Client: The target is a LysM peptidoglycan-binding domain-containing protein from a Chloroflexota bacterium.

Target sequence: MPESNESHREYPKDQAATETATRTYTVESGDNLSAIAKQELGDANRWREIYELNKDLIGNNPDLIQPGMELKLPS

Starting minibinder: SEEEEEELFEIAMEIFFTLVDKYEGEDDKIIVKKIIKELKKVFKTAKQLRSFIKRLRKIFGPDDEMEGYQKEFMKGLKKLLKELEKKEQ

Co-folded model of the target and the binder:
């Protein structure tokens, strides 16, 4: 079924089941964004994509990731 | 000061992101050279640049794990650091 944007539905995000639509990675002790990008995306240089997607959680500076943070990964 | 170092880090990262975007598709050495040129205007002392390099490693990992433009960037920063240290002699 195609997604509906009609205002009477309170449930647009339900159509993109979070577990299947958004891949995540849980930060481990000693991680850095570059290593996560290499491990999960195959390209250490894609660390910026991860940072930008998770800026609300990580904050203003990319070096501030903490163990236990659940980071959304780009496609 | 810590506030000053934080502000310089944010300025430097904004320059980095801006120039990487602006010159997307260019050779890494060319992009890095342009970034270093702008960072020379930001970092006035070796201490400031050492602080930036230390924080950069928290993103990229240790030097031997750096790949692609990360390696070129660190190489350029270390060269700039040597220049600043020499001037402060």
């Amino acid at each position: 079924m195609p997604e509906s944007n009609e205002s009477h539905r309170e449930y647009p995000k339900d159509q993109a089941a979070t577990e299947t639509a958004t891949r995540t990675y849980t930060v481990e002790s000693g991680d850095n964004l570059s290593a996560i990008a290499k491990q999960e995306l195959g390209d250490a240089n894609r660390w910026r994509e991860i940072y930008e997607l998770n800026k609300d959680l990580i904050g203003n500076n990319p070096d501030l990731i903490q163990p236990g943070m659940e980071l959304k990964l780009p496609s | 000061s810590e506030e000053e170092e934080e502000e310089l880090f944010e300025i430097a990262m904004e320059i980095f992101f801006t120039l990487v975007d602006k010159y997307e598709g260019e050779d890494d050495k060319i992009i890095v050279k342009k970034i270093i040129k702008e960072l020379k205007k930001v970092f006035k002392t070796a201490k400031q640049l050492r602080s930036f390099i230390k924080r950069l490693r928290k993103i990229f990992g240790p030097d031997d794990e750096m790949e692609g433009y990360q390696k070129e960037f660190m190489k350029g920063l270390k060269k700039l650091l040597k220049e600043l240290e020499k001037k402060e002699q």

Consultant: All structures and binding changes discussed here are predictions, not measurements.

Client: What does the first step, F60S, do?

Consultant: It ranks far worse than the starting design, which remains the incumbent. Phe60, on the binder's third helix, rests against target Trp47, whereas the small, polar serine only grazes it. Binder Phe16 also leaves that tryptophan, and binder Arg55 loses its salt bridge to target Asp63. The ring probably helps seat the wider interface.

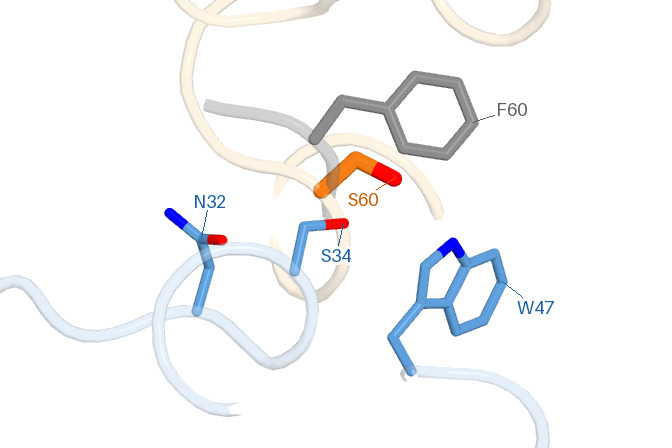
F60S, old side chain in gray and new in orange, with target Asn32, Ser34 and Trp47 in blue. Here and below, any dashes link polar atoms that lie close in one sampled model; the text counts only contacts that most of the models share.

Client: And K58R, on the same helix?

Consultant: This swap ranks better and becomes the incumbent. Lysine merely lies against target Asp63; arginine keeps that contact and adds a salt bridge. Its broad guanidinium group may reach the carboxylate more easily.

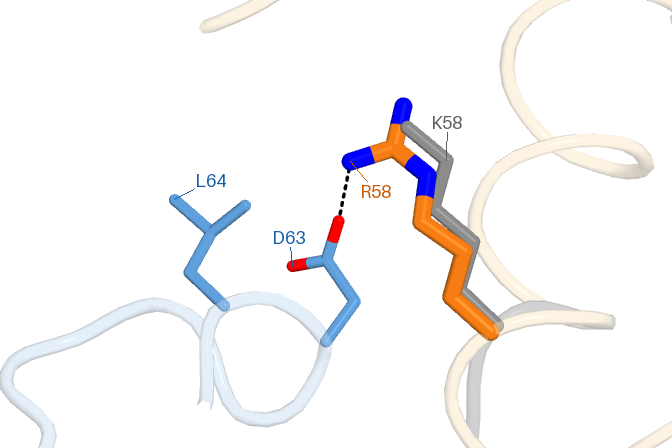
K58R with target Asp63 and Leu64.

Client: How about F60M with Q70S?

Consultant: The pair is far inferior by the score. Met60 still touches target Trp47, but Ser70, on the fourth helix, hydrogen-bonds to target Asn45 and Trp47 where glutamine bonded to Ser34. Binder Ile59 also switches its backbone bond from target Ser34 to Leu33. The new bonds apparently fail to compensate, though neither swap can be blamed alone.

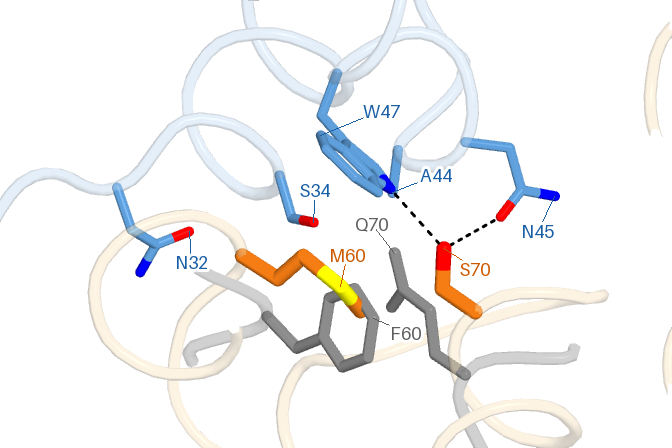
F60M and Q70S with target Ser34, Asn45 and Trp47.

Client: What of D21Y with G61N?

Consultant: They rank far worse, and no reliable pose emerges. In the incumbent, Asp21 on the first helix forms a salt bridge with target Arg48, while loop residue Gly61 only brushes target Asn32. Losing either the charge or glycine's flexibility could be responsible.

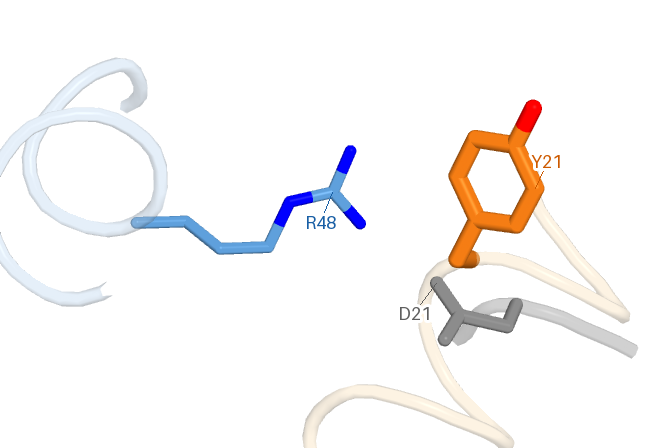
D21Y with target Arg48.

Client: What happens with Q70I?

Consultant: It is predicted to diminish binding sharply, and the binder's placement becomes uncertain. Isoleucine's branched hydrocarbon cannot reproduce glutamine's hydrogen bond to target Ser34, a plausible cause.

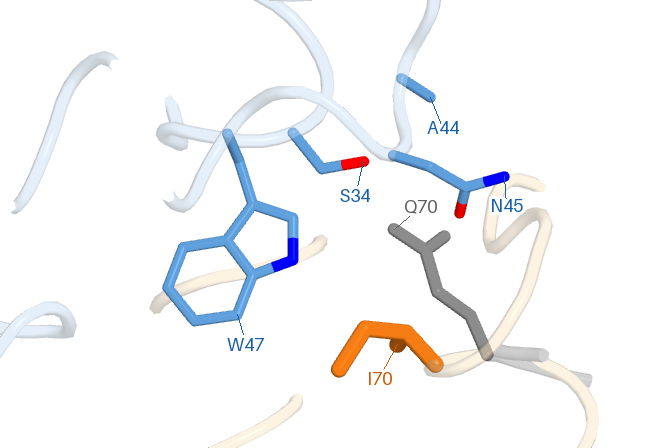
Q70I, laid onto the earlier design's pose, with target Ser34, Ala44, Asn45 and Trp47.

Client: And I59N?

Consultant: That ranks far worse, with no trustworthy pose. Binder Ile59 nestles against target Trp47, Pro62 and Asp63, and its backbone bonds to that of target Ser34. A polar amide probably suits the greasy tryptophan and proline rings poorly.

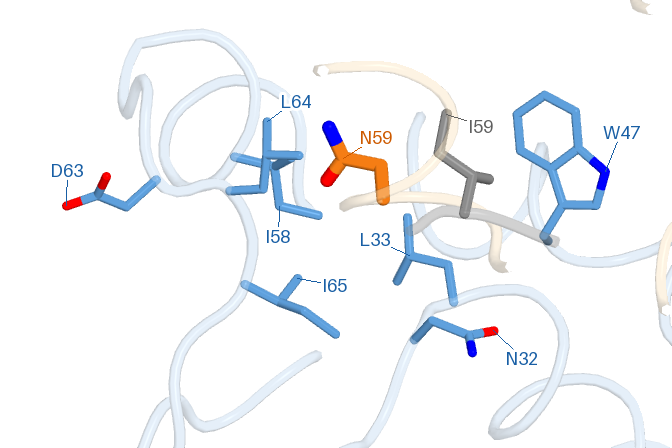
I59N with target Leu33, Trp47, Ile58 and Asp63.

Client: How does V20W fare?

Consultant: It ranks about level, so the incumbent stays. Val20, on the first helix, scarcely reaches target Arg48. Tryptophan leans against that arginine, but binder Asp21 loses its salt bridge to it, so gain and loss may cancel.

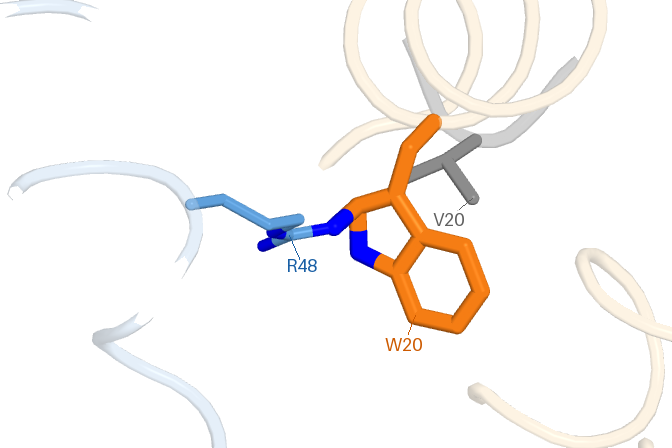
V20W with target Arg48.

Client: What about E67L?

Consultant: By the score, it is far inferior. Glu67, in a binder loop, lies along target Lys38 and forms a salt bridge with it. Uncharged leucine only skims target Lys38 and Asn45, suggesting that the charge pair matters.

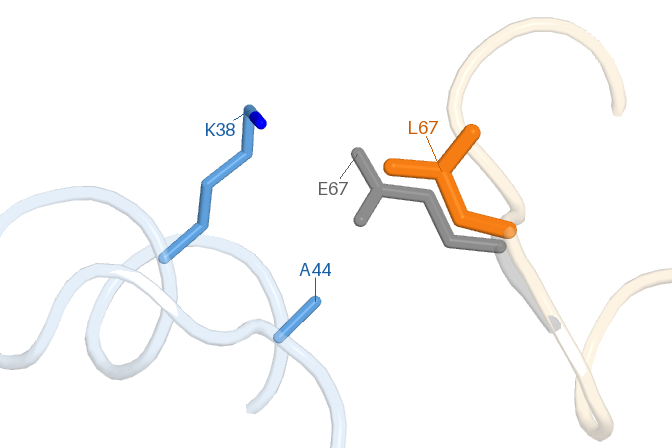
E67L with target Lys38 and Ala44.

Client: And E67M?

Consultant: It ranks worse than the incumbent, though less severely than leucine. Methionine likewise makes only glancing contact with target Lys38 and Asn45. Its flexible chain may be easier to accommodate, but it cannot supply the salt bridge.

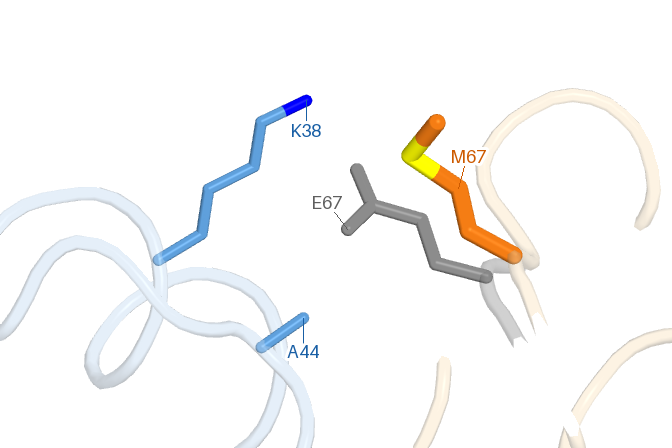
E67M with target Lys38 and Ala44.

Client: What does F17Y do?

Consultant: Predicted binding diminishes greatly. Phe17, on the first helix, sits among target Trp47, Arg48 and Tyr51. Tyrosine adds just a hydroxyl, which may lack room or a bonding partner there, but the variant gives no dependable pose to check.

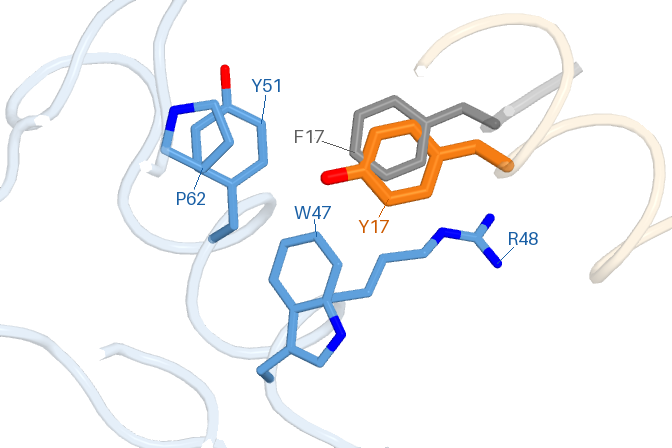
F17Y with target Trp47, Arg48, Tyr51 and Pro62.

Client: How about V20E?

Consultant: This step is predicted to boost binding, and it joins K58R in the incumbent. Where valine hardly met target Arg48, glutamate forms a salt bridge, and unlike tryptophan it preserves the one from binder Asp21. Binder Phe17 gains a backbone hydrogen bond to that arginine, while binder Glu67 and Gln70 pick up contacts with target Ala44. Complementary charge seems more useful here than bulk.

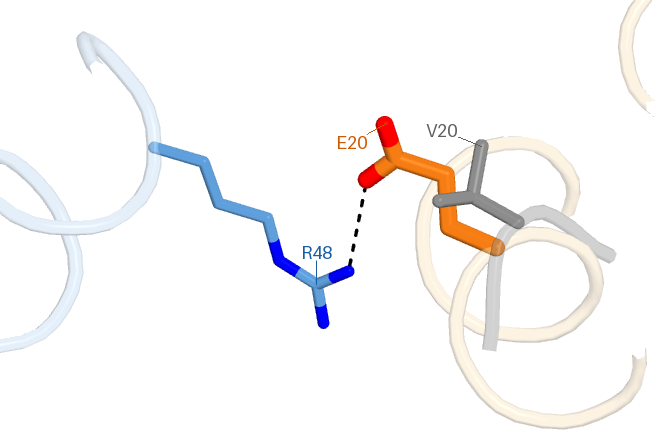
V20E with target Arg48.

Client: And F9K with R58K?

Consultant: Together they rank far worse. Phe9, on the first helix, lies against target Asn61 and Asp63, whereas Lys9 finds no lasting partner. Returning binder position 58 to lysine gives up its salt bridge to target Asp63. The earlier K58R step suggests that the reversal costs something, but the share due to F9K is unknown.

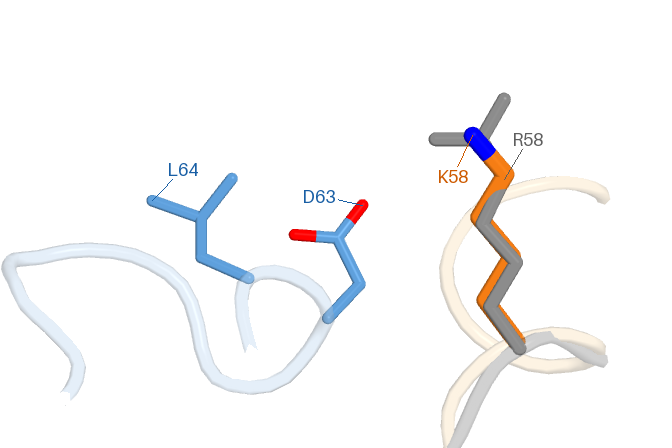
R58K with target Asp63 and Leu64.

Client: What about F60R with E67L?

Consultant: This combination is far inferior by the score and has no credible pose. It puts a charge where phenylalanine met target Trp47 and removes the acid that paired with target Lys38. E67L already fares badly alone, so the arginine's own effect is unclear.

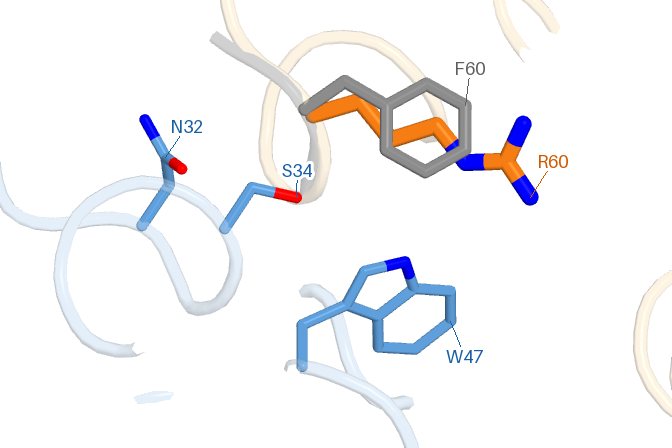
F60R with target Asn32, Ser34 and Trp47.

Client: How do E6Q and D27S fare?

Consultant: They are superior by the score, and both enter the incumbent. Gln6, on the first helix, hydrogen-bonds to target Asn61 just as glutamate does, and binder position 27 has no stable target contact either way. Binder Phe9 gains contact with target Pro62, but the contacts do not really explain the improvement, and neither swap can take sole credit.

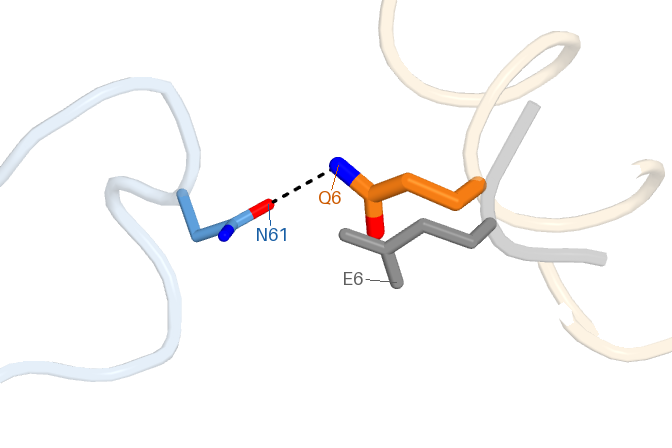
E6Q with target Asn61.

Client: And Q6N with Q70Y?

Consultant: They are predicted to diminish binding substantially. The shorter Asn6 loses the hydrogen bond to target Asn61, and Tyr70 rests on target Asn45 and Trp47 instead of bonding to Ser34. Binder Phe16 parts from target Trp47, and binder Glu67 from target Lys38. The bulky ring may displace its neighbors, though the swaps cannot be separated.

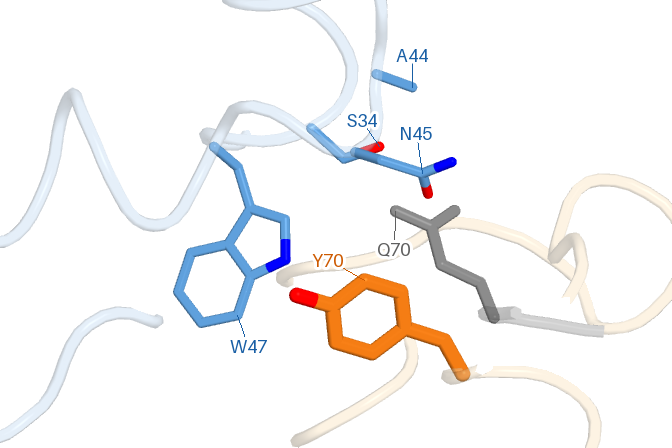
Q70Y with target Ser34, Ala44, Asn45 and Trp47.

Client: What happens with D21E and R55F?

Consultant: They rank far worse, and the binder shifts. Glu21 keeps aspartate's charge yet loses the salt bridge to target Arg48. On the third helix, Arg55 hydrogen-bonds to target Asn61 and pairs with Asp63, whereas phenylalanine settles against target Ile58 and Leu64. Binder Arg58 loses its salt bridge too. These charge pairs probably help hold the binder in register.

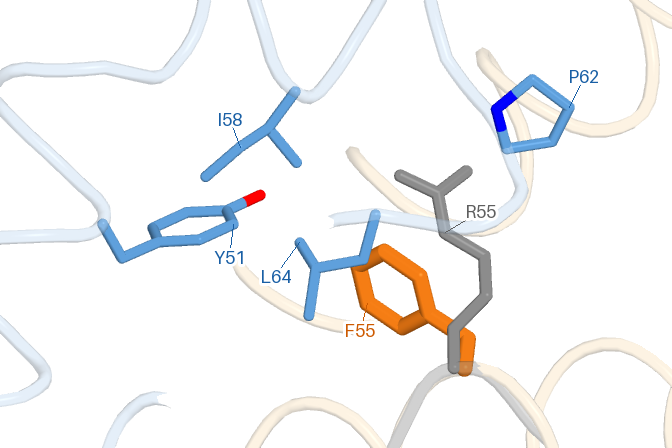
R55F, with the old binder laid onto the new pose, beside target Tyr51, Ile58, Pro62 and Leu64.

Client: Which design is best overall?

Consultant: The one carrying E6Q, V20E, D27S and K58R. It ranks far better than the start, and its interface is predicted with confidence.

Final sequence: SEEEEQELFEIAMEIFFTLEDKYEGESDKIIVKKIIKELKKVFKTAKQLRSFIKRLRRIFGPDDEMEGYQKEFMKGLKKLLKELEKKEQ

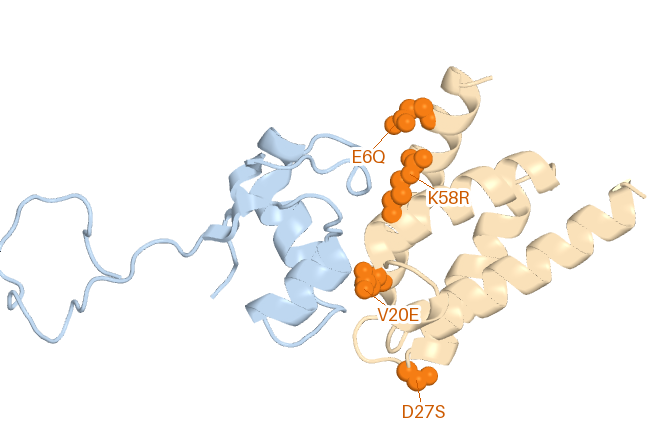
The final complex, target pale blue and binder pale orange, with side chains that differ from the start as orange spheres.

Client: So what does this target want from a binder?

Consultant: The predictions favor a hydrophobic center, with binder Phe16, Phe17, Ile59 and Phe60 gathered around target Trp47. Around it they favor complementary charges: binder Glu20 and Asp21 for target Arg48, binder Arg55 and Arg58 for target Asp63, and binder Glu67 for target Lys38. Hydrogen bonds complete the modelled interface, from binder Gln6, Tyr69 and Gln70 to target Asn61, Trp47 and Ser34 respectively, while binder Phe9 covers target Pro62.

They argue against adding polarity at binder positions 17, 59 and 60, even a single hydroxyl on Phe17, and against hydrophobic replacements for Glu67 or Gln70. The case for keeping binder Phe9, Asp21 and Arg55 is less direct, since they change only in paired swaps. The clearest predicted gains come from leaving the hydrophobic center intact and adding salt bridges to charged target residues beside it.